# Shaping a minibinder for a thioredoxin-like protein

The target is a thioredoxin-like protein from the fungal family Mortierellaceae, possibly a single domain of it. The site spans its N-terminal loop and nearby strands, loops and helices.

Target sequence: MSFRLPRFAMLTLFHNPASDVSVQALKLLRQASVNNDFTIDVVDSKATPPTHQQVTNIVEYLGNGSIPKGCKDILTPEAPKASTVAEVQQILDANPGYMMRPLVVDWNKGKAIVAVPPSRVKEMVKDVGESK

Starting 93-residue minibinder: SERAQLEALIRQLERALRALRRLLRTGDEERAKEEIVELIDEFSDLYLKSSSLRVKEMFKEFFRNFGRFVFMGMTPEEFVRAVEELIERARRA

Backbone model:
């Protein structure tokens, strides 16, 4: 039996404070959270790579089941190419700065987006808390 | 009142802490997660109705730590410490 998630949603923003796009995405998420059942966990450290489970999940979410697409989307354009989760993990272990930011994950729904443009967060938050 | 809302939050946090301490004794993570989800669902309606920004922020802090425990590798021991600190802050508020 699967673990049931609470109605209150858990969003993570992988944030780059030096990026105007990322700052705007955070602002929009904070505005949306005032009247909605979610919290925002902001991850702005570039020193620690994501765990293997996080990489696996985010690649799956970004690609909507396409592993190569998710591998492309989780990395910055400057990063080496990757087509498997293992390759992405190796790249991010060597240089966590190759992770794309701003990147928003809705762990409850199993969805992720690259928030470029930052207004894409508005589309994501429309679905927060909805049961599939 | 804000004090009454803080006391309700403290009671909820203490229930979560009991579930986590049971997890530390038994190793049953799935049971603890299920218990905490029930607590969150019971409390979320009160969260929406609360007039206290402090109570809302403390509840969100608890919920972020729960998300870290479920999705981000926070250990049960780390989560216990976070809840204990939050209870102490709520009592002092």
């Amino acid at each position: 039996m699967s673990f049931r998630l609470p109605r209150f949603a858990m969003l993570t923003l992988f944030h780059n404070p030096a990026s105007d796009v990322s700052v705007q995405a955070l602002k929009l998420l904070r505005q949306a959270s005032v009247n909605n059942d979610f919290t925002i966990d902001v991850v702005d450290s570039k020193a620690t790579p994501p765990t293997h489970q996080q990489v696996t999940n985010i690649v799956e979410y970004l690609g909507n089941g396409s592993i190569p697409k998710g591998c492309k989307d989780i990395l910055t354009p400057e990063a080496p190419k990757a087509s498997t989760v293992a390759e992405v993990q190796q790249i991010l272990d060597a240089n966590p700065g190759y992770m794309m930011r701003p990147l928003v994950v809705d762990w409850n729904k199993g969805k992720a987006i690259v928030a470029v443009p930052p207004s894409r967060v508005k589309e994501m938050v429309k679905d927060v808390g909805e049961s599939k | 009142s804000e004090r009454a809302q803080l006391e309700a939050l403290i009671r909820q946090l203490e229930r979560a802490l009991r579930a986590l301490r049971r997890l530390l004794r038994t190793g049953d993570e799935e049971r603890a997660k299920e218990e905490i989800v029930e607590l969150i669902d019971e409390f979320s309606d009160l969260y929406l109705k609360s007039s206290s920004l402090r109570v809302k922020e403390m509840f969100k802090e608890f919920f972020r730590n729960f998300g870290r425990f479920v999705f981000m590798g926070m250990t049960p021991e780390e989560f216990v410490r976070a809840v204990e600190e939050l209870i102490e802050r709520a009592r002092r508020a």

All structures and outcomes here are computed rather than measured, so real binding may differ. Each mutant is built on and compared with the incumbent, the best design so far. Residues belong to the binder unless marked as the target's.

## Helices 2 and 3 and the target's N-terminal loop

Problem: Is V37I+L48K an upgrade?

Solution: No, more of a predicted sidegrade. Helix 2 gains a methylene group at 37 and a positive charge at 48, but neither this mutant nor the start can be placed reliably on the target. The start remains the incumbent.

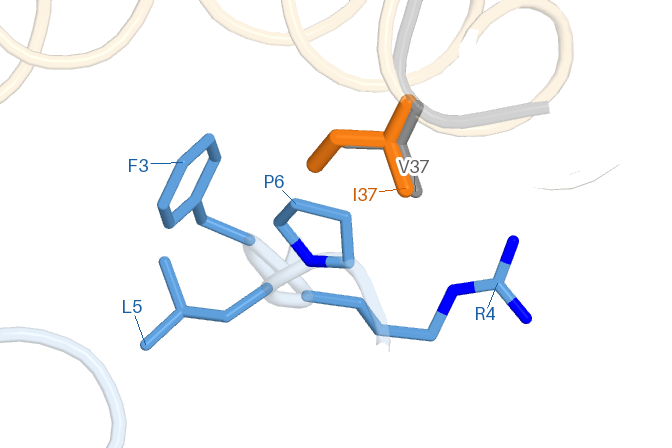
V37I near target F3, R4, L5 and P6, with the old side chain gray, the new one orange and target residues blue. Throughout, dashed lines are the polar contacts of just the one model drawn; the text goes by what most predictions agree on, which may be fewer bonds.

Problem: True or false: D41N+F63I strengthens binding.

Solution: True, predicted binding improves, and both mutations are carried forward. A defined complex appears, with N41 hydrogen bonding to the backbone of target R7 and I63, on helix 3, resting against target F8 and T39. An amide can donate a hydrogen bond where a carboxylate cannot, and isoleucine needs less room than phenylalanine. Either could explain the gain.

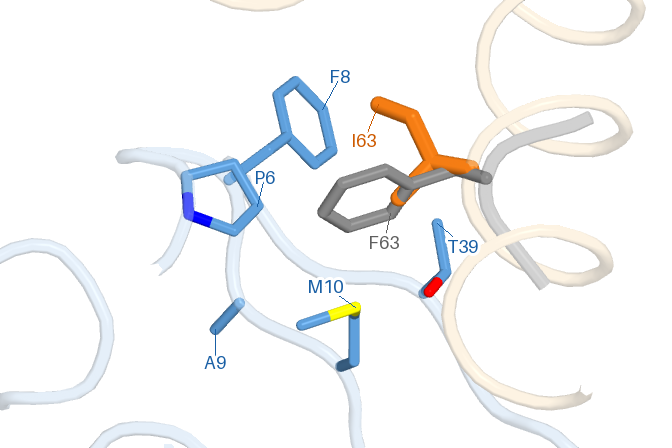
F63I beside target F8, M10 and T39.

Problem: Which tag fits F59V+G67L: better, worse or tie?

Solution: Worse, by a wide predicted margin. In the incumbent, F59 lies against target F8 and G67 grazes target M10, whereas the mutant has no dependable placement. Valine may leave a gap, or leucine may crowd a close approach.

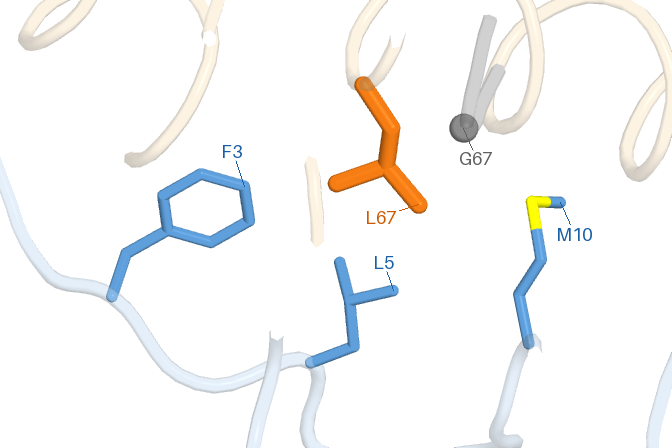
G67L near target F3, L5 and M10.

Problem: Is the effect of I40F+K60Y on affinity enhancing, neutral or detrimental?

Solution: Detrimental, as modelled. The incumbent's I40 meets target P6, while K60 lies along target F8 and T39 and hydrogen bonds to the backbone of target S33. With aromatic rings at both positions the docking becomes uncertain, perhaps through crowding.

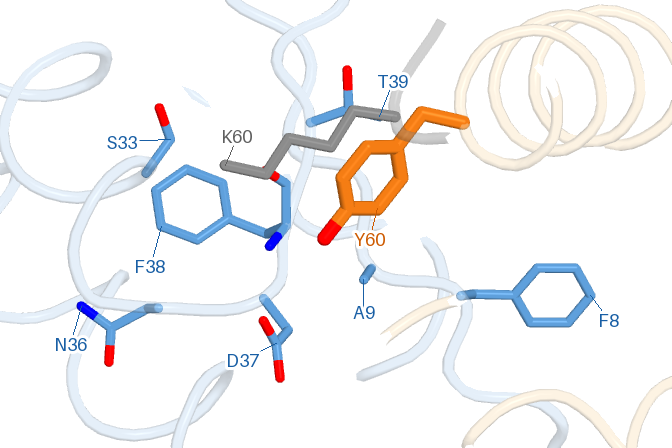
K60Y among target F8, S33 and T39.

Problem: Should we expect V37S+L48W to keep, gain or lose binding?

Solution: It is predicted to gain a great deal, and becomes the incumbent. Position 37 trades valine's packing against target F3, L5 and P6 for a serine hydrogen bond to the backbone of target R4. Where L48 only brushes target R7 and D37, W48 covers target F8 and hydrogen bonds to target D37, a pairing suited to tryptophan's broad ring and NH group.

Nearby, E30 gains a hydrogen bond to target S2, N41 settles against target P6 and R7, and Y47 leaves target F8. Neither mutation can be credited alone.

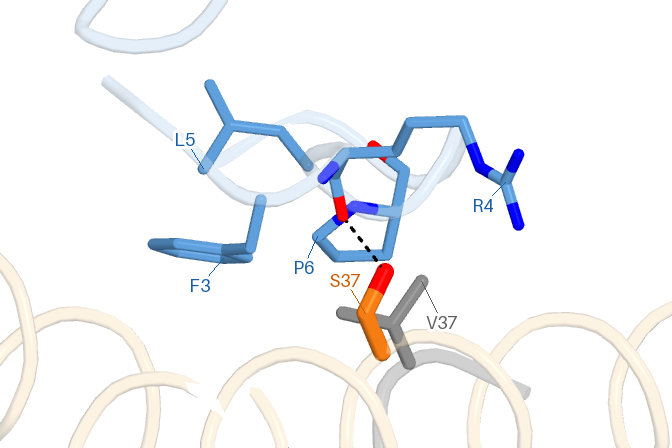
V37S alongside target F3, R4, L5 and P6.

## The polar side of helix 2 and its neighbors

Problem: Is S37F+D45Y an upgrade?

Solution: No, a steep predicted downgrade. It removes both the hydroxyl that bonds to the backbone of target R4 and the charge that forms a salt bridge with target R7. No clear complex remains, suggesting that large rings are poor substitutes for this polar pair.

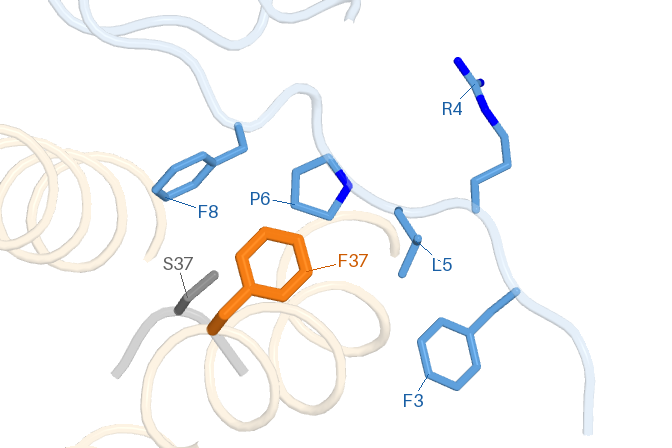
S37F near target F3, R4 and P6.

Problem: True or false: E34I+I63F strengthens binding.

Solution: False; computed binding gets much weaker. The incumbent's E34 touches target F3 and holds target R4 by a salt bridge and a backbone hydrogen bond, while I63 nestles among target F8, M10 and T39. Isoleucine lacks glutamate's polar group, and phenylalanine may be too bulky at 63. The mutant's placement is unreliable.

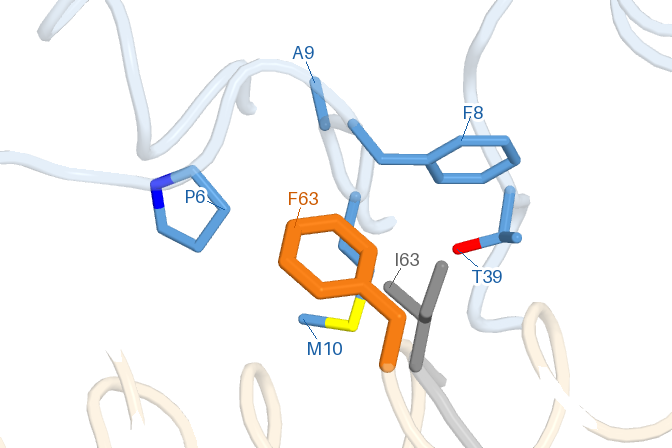
I63F beside target F8, M10 and T39.

Problem: Which tag fits K33R+E34K: better, worse or tie?

Solution: Far worse, in the prediction. R33 keeps lysine's contact with target F3, but K34 only skims that ring and loses both links to target R4. Putting a positive charge near arginine is a plausible cause. Elsewhere, R64 gains a hydrogen bond to target T39, while I63 leaves target M10 and F71 leaves target M1.

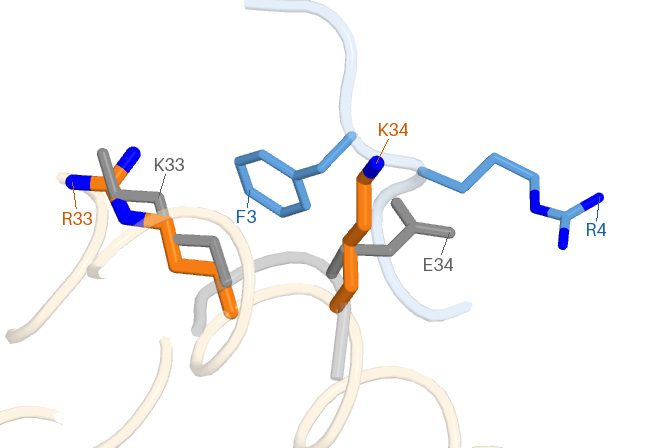
K33R+E34K beside target F3 and R4.

## Helix 3 and the target's strands and loops

Problem: Is K56R+I63V enhancing, neutral or detrimental for affinity?

Solution: It is predicted to be enhancing, and both mutations are kept. R56 lightly touches target V34, where K56 has no lasting partner. V63 retains target F8 and T39 but lets go of target M10, and R64 gains a hydrogen bond to target T39. These small shifts do not clearly explain the improvement.

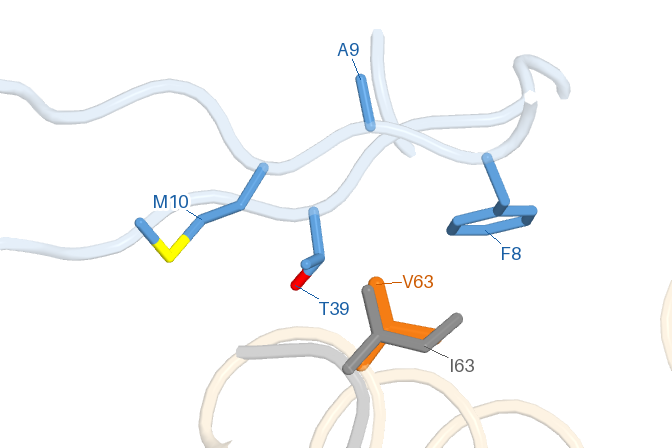
I63V near target F8, A9, M10 and T39.

Problem: Would N41V+M72T keep, gain or lose binding?

Solution: It is expected to lose heavily. Valine cannot reproduce N41's hydrogen bond to the backbone of target R7, and threonine is probably too short to span target T12, F14, Q54 and W107 as M72 does. The complex is no longer well defined.

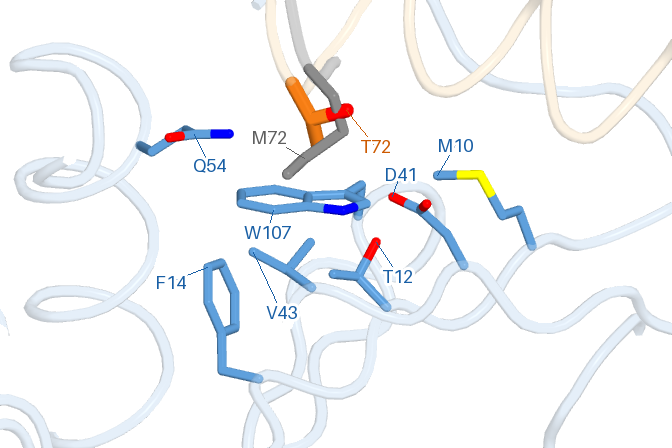
M72T among target T12, F14, Q54 and W107.

Problem: Is E30F+I40L an upgrade?

Solution: No, a large computed downgrade. On helix 2, F30 leans on target S2 in place of glutamate's hydrogen bond to the backbone of target F3. L40 loses isoleucine's contact with target P6, hinting that branching matters even at equal size. N41's packing against target R7, F71's backbone hydrogen bond to target Q54 and M72's contact with target F14 also disappear.

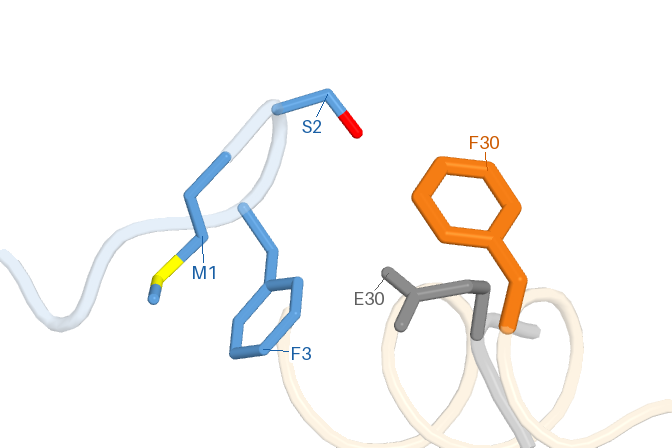
E30F near target M1, S2 and F3.

Problem: True or false: R64T+F71T strengthens binding.

Solution: False; predicted binding falls sharply. T64 preserves arginine's hydrogen bond to target T39 and its contact with target D41. T71 still meets target W107, but loses target L5 and the backbone bond to target Q54. F66 also leaves target F3, and M72 leaves target F14 and Q54. The missing ring seems the likelier cause, though it is not tested alone.

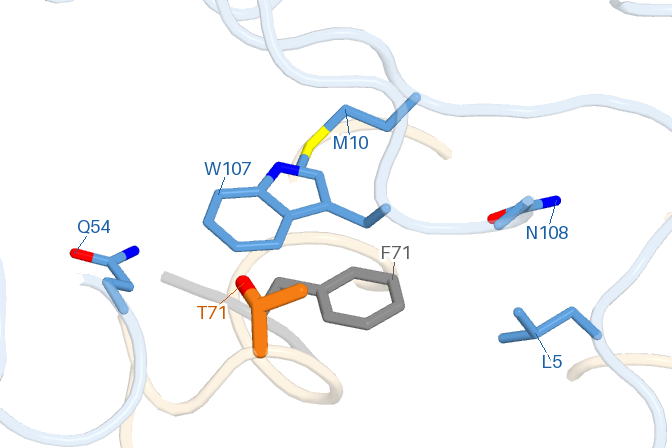
F71T beside target L5, Q54 and W107.

Problem: Which tag fits E34F+R64M: better, worse or tie?

Solution: Worse, as predicted. In this incumbent E34 simply rests against target F3, as F34 does too. M64 lies against target T39 and D41 but lacks arginine's hydrogen bond, which may contribute. Packing also lapses between N41 and target R7, and between M72 and target F14.

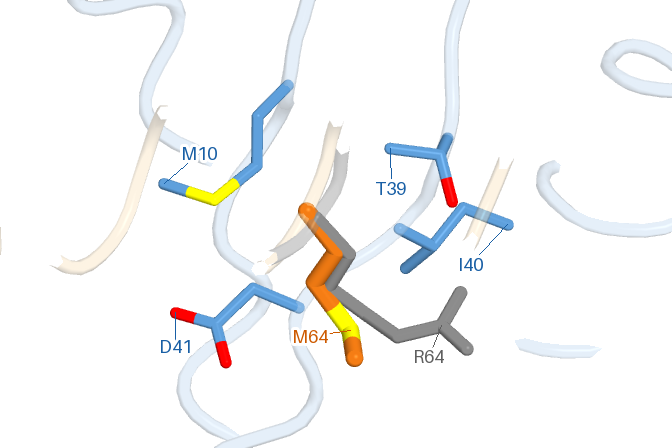
R64M beside target T39 and D41.

Problem: Is R64H+F71M enhancing, neutral or detrimental for affinity?

Solution: Strongly detrimental in the model. With no trustworthy placement, the links from 64 to target T39 and D41, and from 71 to target L5, Q54 and W107, cannot be traced. Methionine is hydrophobic, but may be a poor stand-in for a flat ring.

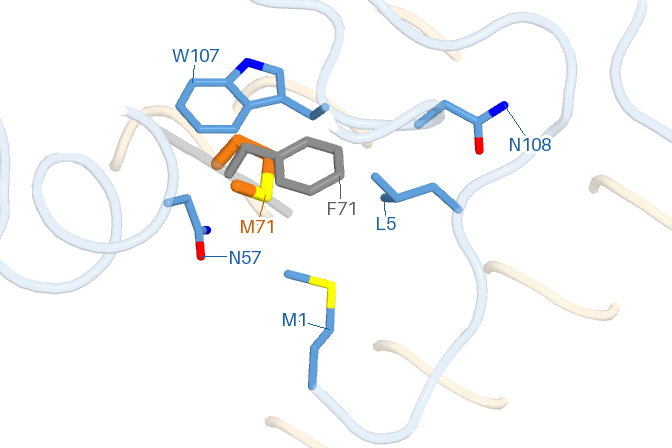
F71M near target M1, L5 and W107.

Problem: Should S37E+M72T keep, gain or lose binding?

Solution: A large loss is expected, and the docking becomes unclear. Glutamate may be too long for serine's place beside target R4 and P6, while threonine again shortens the side chain facing target F14 and W107. Both M72T mutants fare badly, but each also replaces a residue that bonds to the target's backbone.

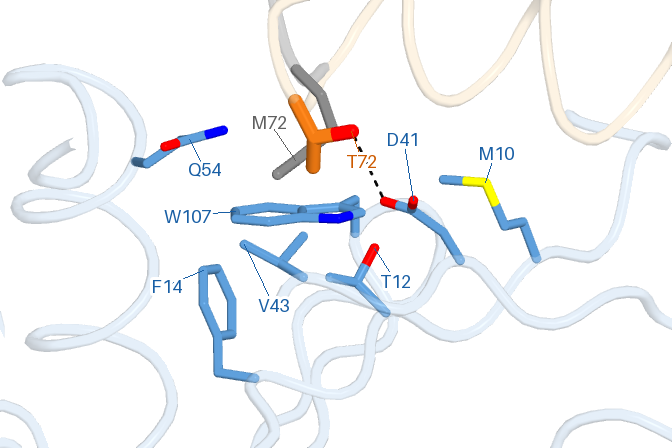
M72T near target M10, F14, V43 and W107.

## Around target F8

Problem: Is W48L+R56K an upgrade?

Solution: No, a predicted downgrade. L48 just grazes target D37, giving up tryptophan's hydrogen bond there and its contact with target F8. K56 loses arginine's faint touch on target V34. The contacts point mainly to position 48, without proving it.

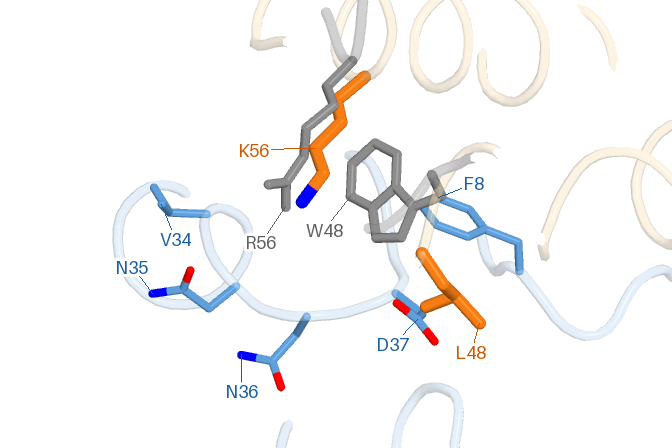
W48L+R56K near target F8, V34 and D37.

Problem: True or false: N41A+V63F strengthens binding.

Solution: False; modelled binding is far weaker. Alanine removes the amide that bonds to the backbone of target R7, and phenylalanine may overfill valine's space beside target F8 and T39. Like every design here carrying F63, this one cannot be placed with confidence.

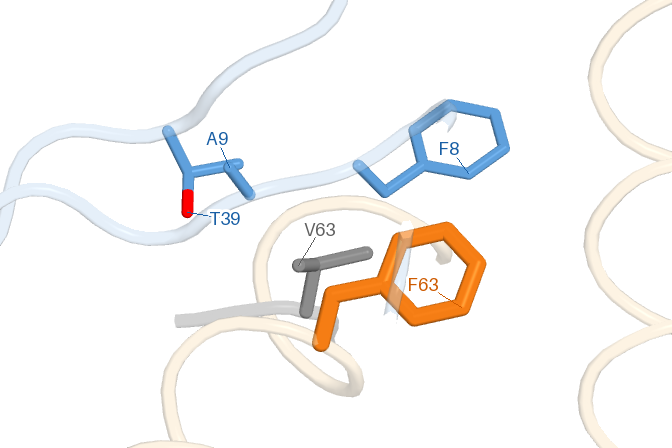
V63F beside target F8, A9 and T39.

## What this target wants

The best design is the K56R+I63V mutant, which differs from the start by V37S+D41N+L48W+K56R+F63V. It ranks far above the start and has a confidently predicted interface.

Final sequence: SERAQLEALIRQLERALRALRRLLRTGDEERAKEEISELINEFSDLYWKSSSLRVREMFKEFVRNFGRFVFMGMTPEEFVRAVEELIERARRA

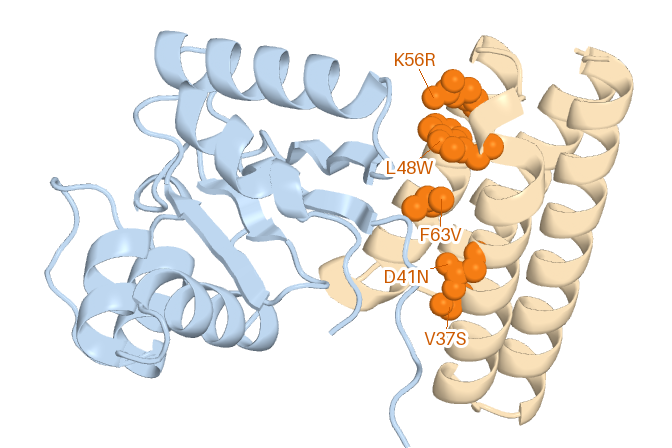
The final complex, with the target pale blue, the binder pale orange and side chains that differ from the start as orange spheres.

Because mutations come in pairs, preferences at single positions are inferences. Along helix 2, the predictions favor polar side chains that meet the backbone of the target's loop: E30 at target F3, small S37 at target R4 and N41 at target R7. D45 pairs with the charge of target R7, I40 fits against target P6, and K33 and E34 touch target F3.

Around target F8, they favor aromatic W48 and F59, long K60 and a compact branched residue at 63. Further along helix 3, R64 hydrogen bonds to target T39, R68 forms a salt bridge with target D41, and hydrophobic F66 and V70 cover target F3. The ring of F71 and the flexible chain of M72 engage the patch around target W107.

The predictions argue against bulk at 37, 63 or 67, a positive charge at 34, losing the amide at 41, and shrinking 48, 59, 71 or 72.